Interviewer: How does a nanobody grip a surface where exposed backbone and hydrophobic side chains lie among charges? The target is a bacterial tRNA-binding domain-containing protein.

The target sequence: MTTITYEEFERVNLRSGTIVKVEEFPRAKKPAFKVWADFGPEIGVLQTSAQVTVHYTPQFLIGRQIVGCVNLGEKNIAGFTSQFLLVGFADESGAICLITVDPKVPNGQKMH

The starting nanobody, numbered sequentially: EVQLVESGGGLVQAGGSLRLSCVASGIISSLSLMAWYRQPPGNERDWVATIYNGKTYYADSVKGRFTVSRDNAKNTLYLQMNSLEPEDTATYYCWDNDRDIWGQGTLVTVSS

Predicted starting complex, target first:
């Protein structure tokens, strides 16, 4: 397994955020939600599309603290601009399970 | 123990307006995430609007017609509903994310 430096780890800009808005995304080729998360006062609210429809509903997502990677650049998915990666892990079926912070932290905190 | 009580529902003609109130029995922080949801007859509960850190967010179906606000002095969350449509017929619930508590709901019926 290739070793990375601590500086290389820190260049991946992973931040705490809180989901504040979720919409259906019927134009997406695969089942997905449009998700907006508040990453604190320096970064602000960012949007993304995320394939998190198996385990989650919009009601379950709103208010959830999550982790996002905010420095991958923008990507257009079916006419919707994604500004961050909502990070998680795949379970046995390949469905995404989200990461949360417990106890809650301020939004915009960088992962160490 | 904090309780939420919604009021202001009723029967209204299409194009009309209603203002819903959600009174908390305890102090609600101006920074807390609170939301309005609605459950149309025979359907699942849908997200309507969020207020968080002085900012507001809306489902696309209600944006421009509904306004969420709060009055911290009265421990009250409001939903101003304008240009009501029959599709807005539902039981409306307020929700406090910090405590994960719901009100008992208030029925809004919009007639054509």
């Amino acid at each position: 397994m290739t070793t990375i430096t601590y500086e290389e780890f820190e260049r991946v800009n992973l931040r705490s955020g809180t989901i504040v808005k979720v919409e259906e995304f019927p134009r997406a080729k695969k089942p997905a939600f449009k998700v907006w998360a508040d990453f604190g006062p320096e970064i602000g609210v960012l949007q993304t599309s995320a394939q998190v429809t198996v385990h989650y509903t919009p009601q379950f997502l709103i208010g959830r603290q999550i982790v996002g990677c905010v420095n991958l650049g923008e990507k257009n998915i079916a006419g919707f601009t994604s500004q961050f990666l909502l990070v998680g892990f795949a379970d046995e079926s390949g469905a995404i399970c989200l990461i949360t912070v417990d106890p809650k932290v301020p939004n915009g905190q960088k992962m160490h | 123990e904090v309780q939420l009580v919604e009021s202001g529902g009723g029967l209204v003609q299409a194009g009309g307006s209603l203002r819903l109130s959600c009174v908390a029995s305890g102090i609600i922080s101006s920074l807390s995430l609170m939301a309005w949801y609605r459950q149309p007859p025979g359907n699942e509960r849908d997200w309507v609007a969020t207020i968080y850190n002085g900012k507001t967010y809306y489902a696309d179906s209600v944006k421009g017609r509904f306004t969420v606000s709060r009055d911290n002095a009265k421990n009250t969350l409001y939903l101003q509903m304008n240009s009501l449509e029959p599709e807005d017929t539902a039981t409306y619930y307020c929700w406090d994310n910090d405590r994960d508590i719901w009100g008992q709901g208030t029925l809004v019926t919009v007639s054509s």

Designer: It must cover the greasy parts while giving polar groups partners. All structures and outcomes here are computed, with no affinities measured.

Interviewer: Does N97G, in the binder's CDR3, undermine what the starting design does well?

Designer: Yes, predicted binding falls sharply. N97 rests on target G63 and hydrogen-bonds to its backbone. Glycine has no side chain to do that, and no reliable pose emerges.

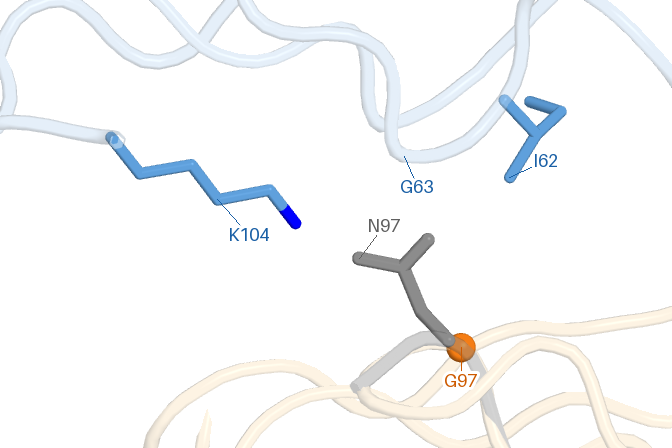
N97G overlaid on the earlier pose near target I62, G63 and K104, with old side chains gray, new ones orange and target residues blue. Each close-up shows one of several predicted models, with close polar atoms joined by dashes; the text goes by what most predictions agree on, which may be fewer bonds.

Interviewer: Does N97D damage binding?

Designer: It does, severely in the model, leaving the pose uncertain. Aspartate keeps asparagine's shape but cannot donate a side-chain hydrogen bond, which G63 may need.

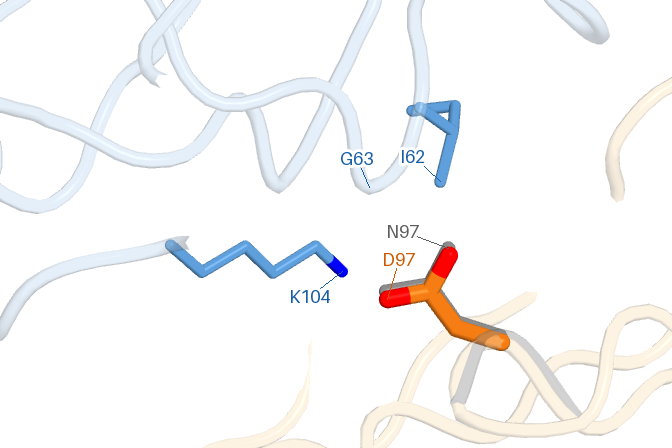
N97D on the earlier pose, near target I62, G63 and K104.

Interviewer: Does Y57F+N97L raise binding?

Designer: No, predicted binding drops steeply. Y57, in CDR2, lies against target V20 and V45. Both swaps remove polar groups, and without a dependable pose I cannot divide the blame.

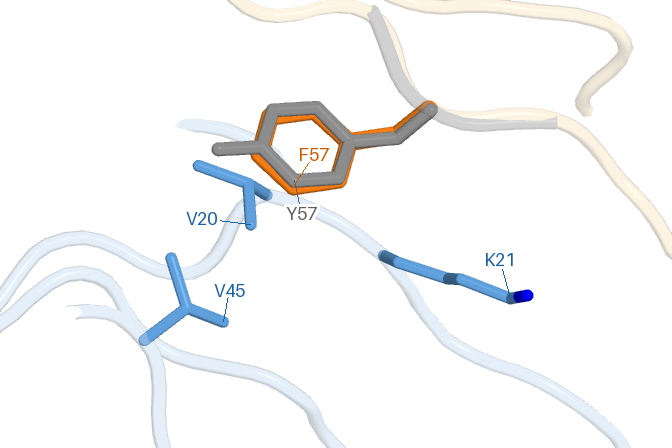
Y57F on the earlier pose, near target V20, K21 and V45.

Interviewer: Is N97R a poorer binder?

Designer: Yes, it is predicted to be poorer, with no settled pose. Arginine can donate hydrogen bonds, but may be too long to replace asparagine at G63.

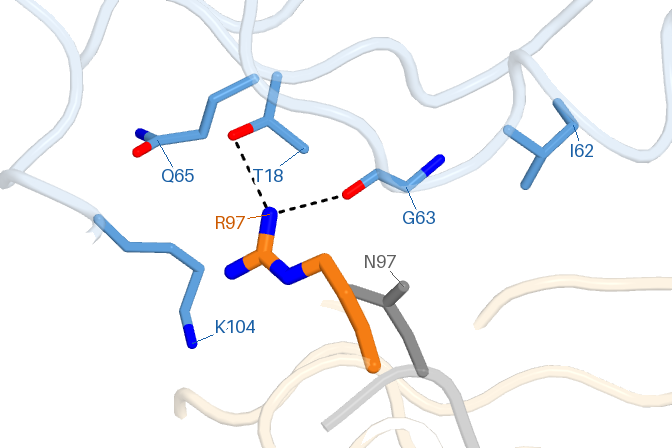
N97R near target I62, G63 and K104.

Interviewer: Is Y57R+N97R worth synthesizing for tighter binding?

Designer: No, it is expected to bind worse. The ring against the target's valines goes, but N97R already hurts alone, and the uncertain pose leaves Y57R's role unclear.

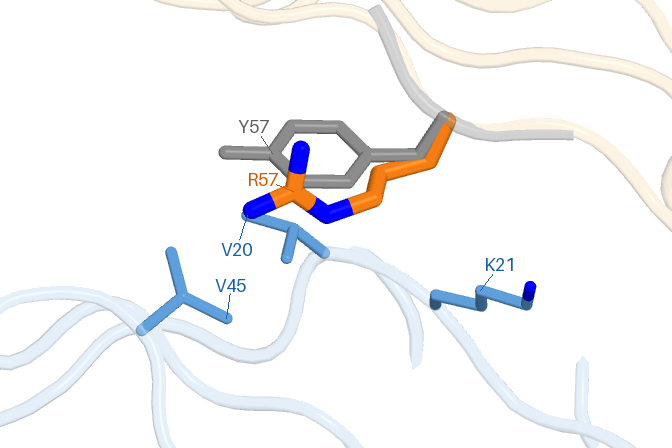
Y57R on the earlier pose, near target V20, K21 and V45.

Interviewer: Does Y57V+A59E undermine the interface?

Designer: Yes, the prediction worsens and gives no trustworthy pose. Valine has less reach than tyrosine, while glutamate puts negative charge in CDR2 where alanine grazed target E23. Either could matter.

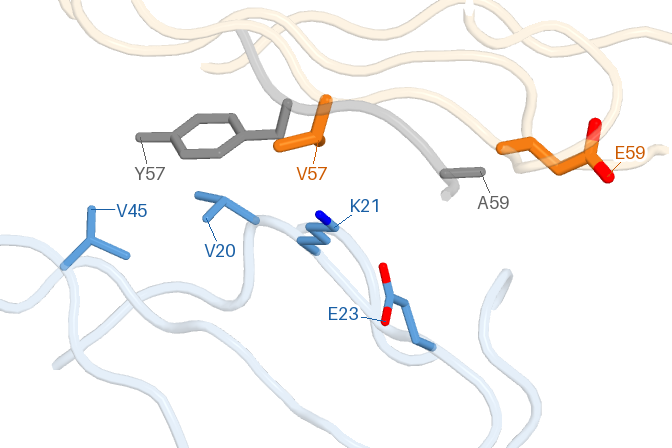
Y57V+A59E near target V20, K21, E23 and V45.

Interviewer: Does L33I+Y58R+N97D damage binding?

Designer: Yes, modelled binding suffers greatly, and placement is unreliable. L33, in CDR1, touches target G63, and Y58, in CDR2, makes a backbone hydrogen bond with target K21. N97D alone could explain the loss.

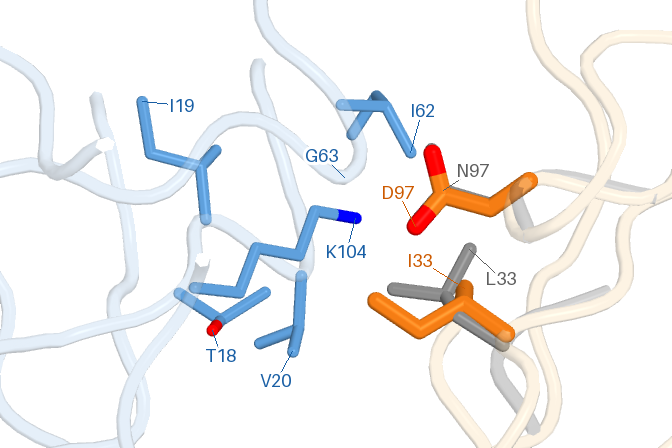
L33I and N97D on the earlier pose, near target T18, V20, I62 and G63.

Interviewer: Does L33F raise binding?

Designer: It does, greatly in the prediction, making this the best design so far. Leucine reached only G63; phenylalanine also covers target T18, V20 and I62, plausibly burying more hydrophobic surface. Nearby, binder Y52 gains a hydrogen bond to target D38, while binder D60 loses its salt bridge to K21.

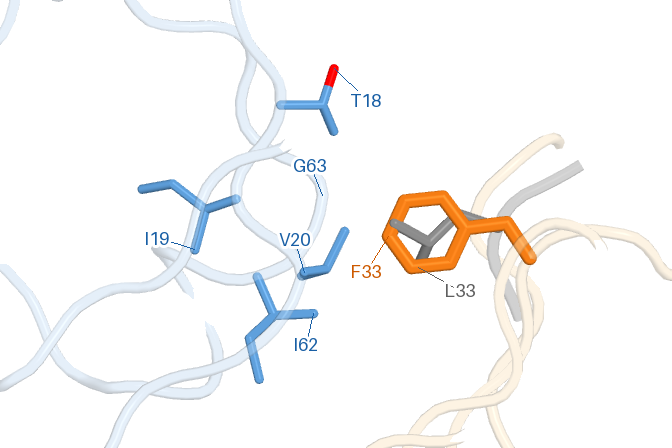
L33F near target T18, V20, I62 and G63.

Interviewer: Is adding A59H+R99N a step toward a poorer binder?

Designer: No, it gives a better predicted binder, and both swaps stay. Histidine hydrogen-bonds to target E23 and E24, where alanine hardly reached E23. Position 99, in CDR3, makes no lasting contact either way. That points to histidine, though this trial doesn't isolate it.

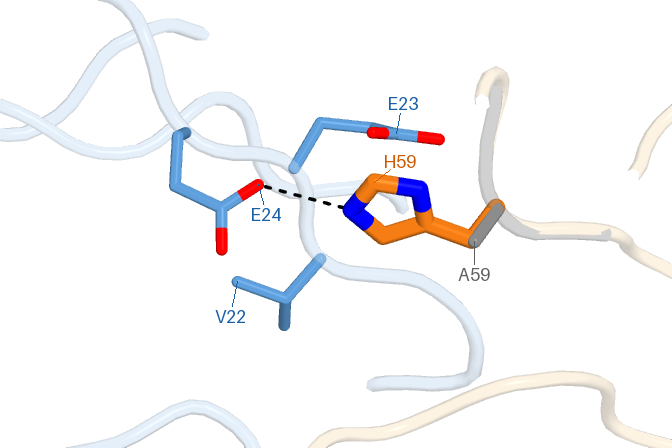
A59H near target V22, E23 and E24.

Interviewer: Is Y52R+N97I worth making?

Designer: No, expect much weaker binding, with no clear pose. Y52, in CDR2, contacts target V20 and hydrogen-bonds to D38 and N107. N97 only brushes the target in this background, so losing the tyrosine may matter, but the swaps are confounded.

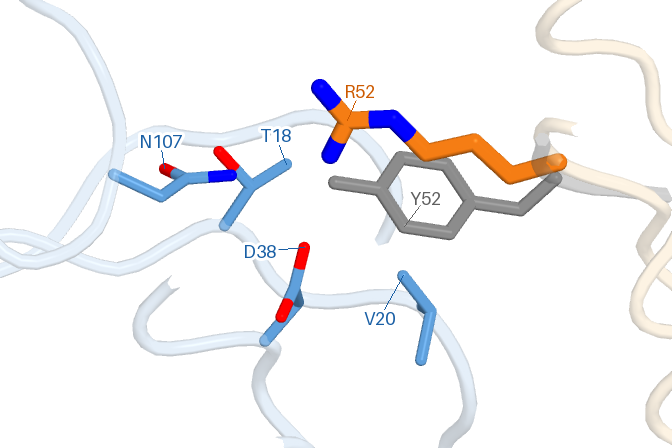
Y52R on the earlier pose, near target T18, V20, D38 and N107.

Interviewer: Does Y57S undermine the best design so far?

Designer: Yes, heavily in the model, and the pose becomes doubtful. Here the tyrosine leans on target V20 and K21. Serine keeps a hydroxyl but probably offers too little surface.

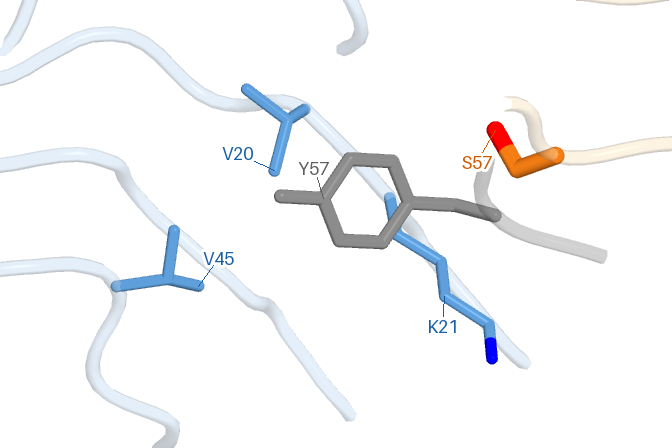
Y57S near target V20, K21 and V45.

Interviewer: Does F33W+T50K+N97D damage binding?

Designer: Yes, predicted binding suffers badly, without a credible pose. Tryptophan could crowd phenylalanine's patch, lysine replaces a CDR2 threonine hydrogen-bonded to target V20's backbone, and N97D has hurt before. No single cause stands out.

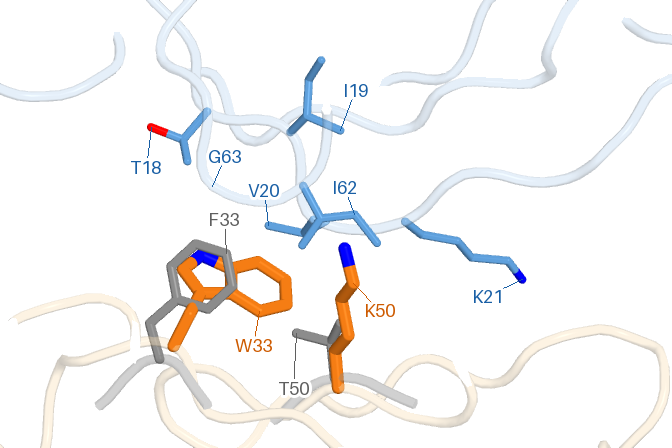
F33W and T50K on the earlier pose, near target T18, V20, I62 and G63.

Interviewer: Does N53Q raise binding?

Designer: No, predicted binding is flat, so it isn't kept. This CDR2 asparagine has no steady contact, and the longer glutamine merely skims target D38.

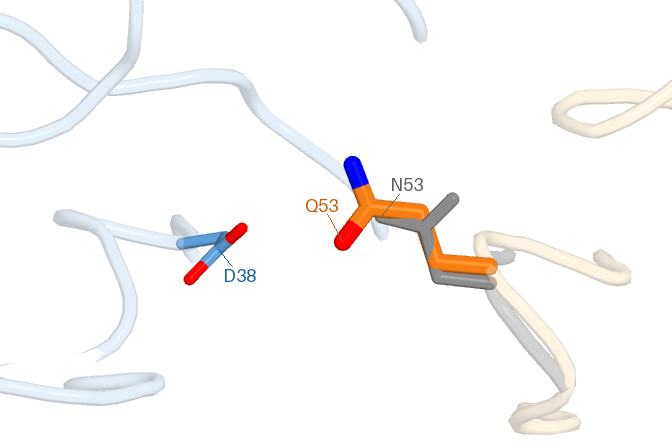
N53Q near target D38.

Interviewer: Is L31D+F33L+N53Q a poorer binder?

Designer: No, it is predicted to be better, and all three swaps carry forward. Position 31, in CDR1, has no stable contact before or after, and Q53 only grazes D38. Leucine at 33 retreats to G63 alone. N97 regains its bond to G63 and Y57 returns to V45, while Y52 loses its bond to D38. These contacts don't clearly explain the gain, but phenylalanine appears dispensable in this combination.

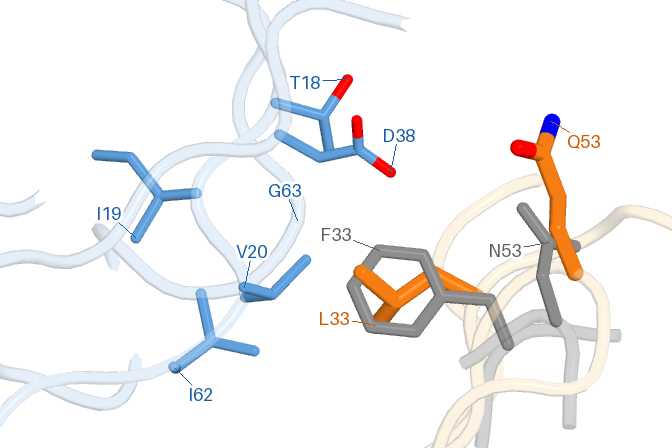
F33L and N53Q near target T18, V20, D38, I62 and G63.

Interviewer: Is Y52Q worth synthesizing?

Designer: No, it is expected to bind far worse. Tyrosine covers target T18, V20 and D38 and hydrogen-bonds to N107. Glutamine barely reaches V20 and D38, suggesting that polarity cannot substitute for the ring and its hydroxyl.

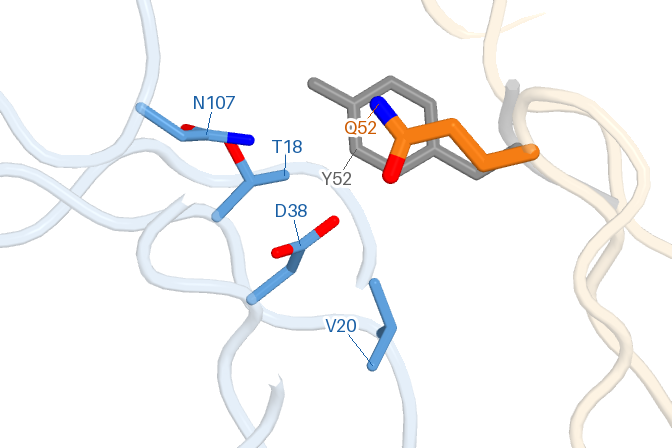
Y52Q near target T18, V20, D38 and N107.

Interviewer: Does Y57W+Y58K undermine the interface?

Designer: No, it keeps pace in the prediction, though neither swap is adopted. Tryptophan holds target V20 and trades V45 for K21. Lysine only brushes K21 and E23, without Y58's backbone bond. Another large ring seems acceptable at 57, at least in this pairing.

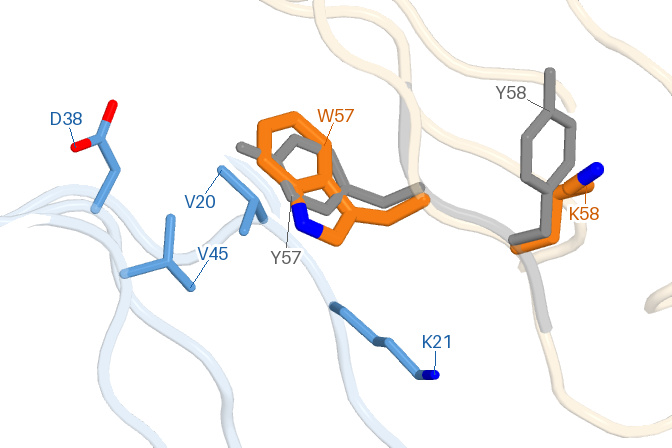
Y57W+Y58K near target V20, K21, D38 and V45.

Interviewer: Does T50L damage binding?

Designer: It does, with a large predicted loss. Leucine contacts target V20 and I62 but lacks threonine's hydroxyl for V20's backbone. Despite new polar contacts elsewhere, binder L33, Y58 and W95 lose their holds. I infer that a small polar group fits better.

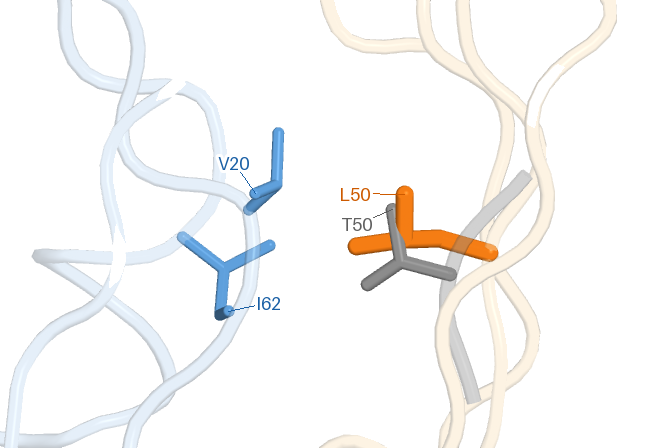
T50L near target V20 and I62.

Interviewer: Does H59K raise binding?

Designer: It does in the model, and the swap is kept. Histidine's hydrogen bond to target E23 gives way to a salt bridge, and binder T50 also settles against V20. Lysine's more dependable positive charge probably suits that glutamate.

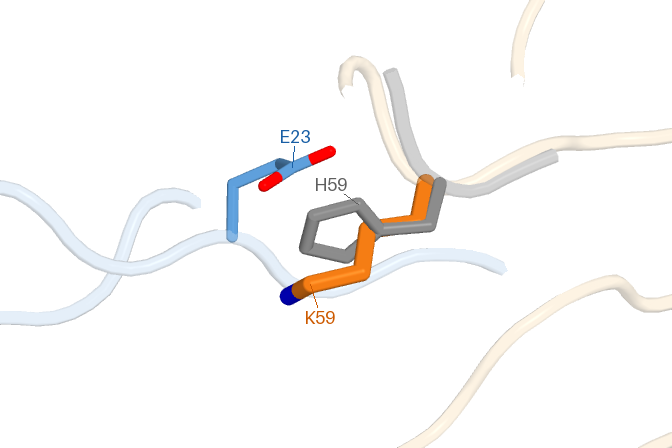
H59K near target E23.

Interviewer: Which design comes out best overall?

Designer: The one carrying L31D+N53Q+A59K+R99N relative to the start. It has a confidently modelled interface and far better predicted binding.

Its sequence: EVQLVESGGGLVQAGGSLRLSCVASGIISSDSLMAWYRQPPGNERDWVATIYQGKTYYKDSVKGRFTVSRDNAKNTLYLQMNSLEPEDTATYYCWDNDNDIWGQGTLVTVSS

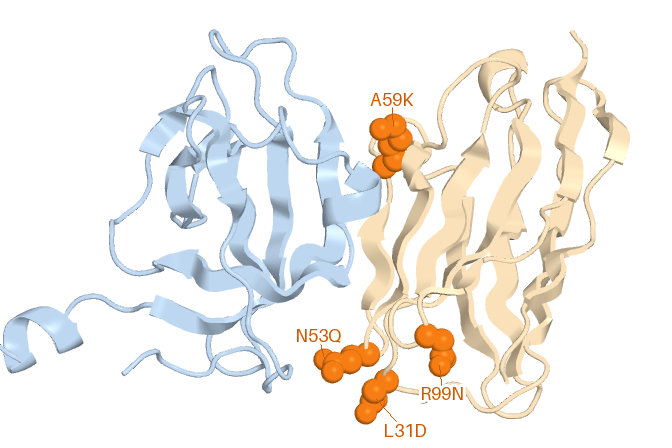
The final complex, with target pale blue, binder pale orange and side chains that differ from the start as orange spheres.

Interviewer: What does this target want from a binder?

Designer: The predictions favor aromatic cover around target V20, with tyrosine at binder position 52 and a large ring at 57. They favor compact hydrogen-bonding side chains facing backbone: T50 at target V20 and N97 at target G63. Lysine at 59 pairs with target E23, beside binder D60's salt bridge to target K21. Leucine or phenylalanine can serve at 33, depending on the other swaps. Binder W47 and W95 cover target I62, and binder Y37 and W102 meet target Q59, though none of those four is varied.

The same predictions argue against shrinking 57 to serine, trading away the ring at 52, putting leucine at 50 or replacing N97, even with the similarly shaped aspartate.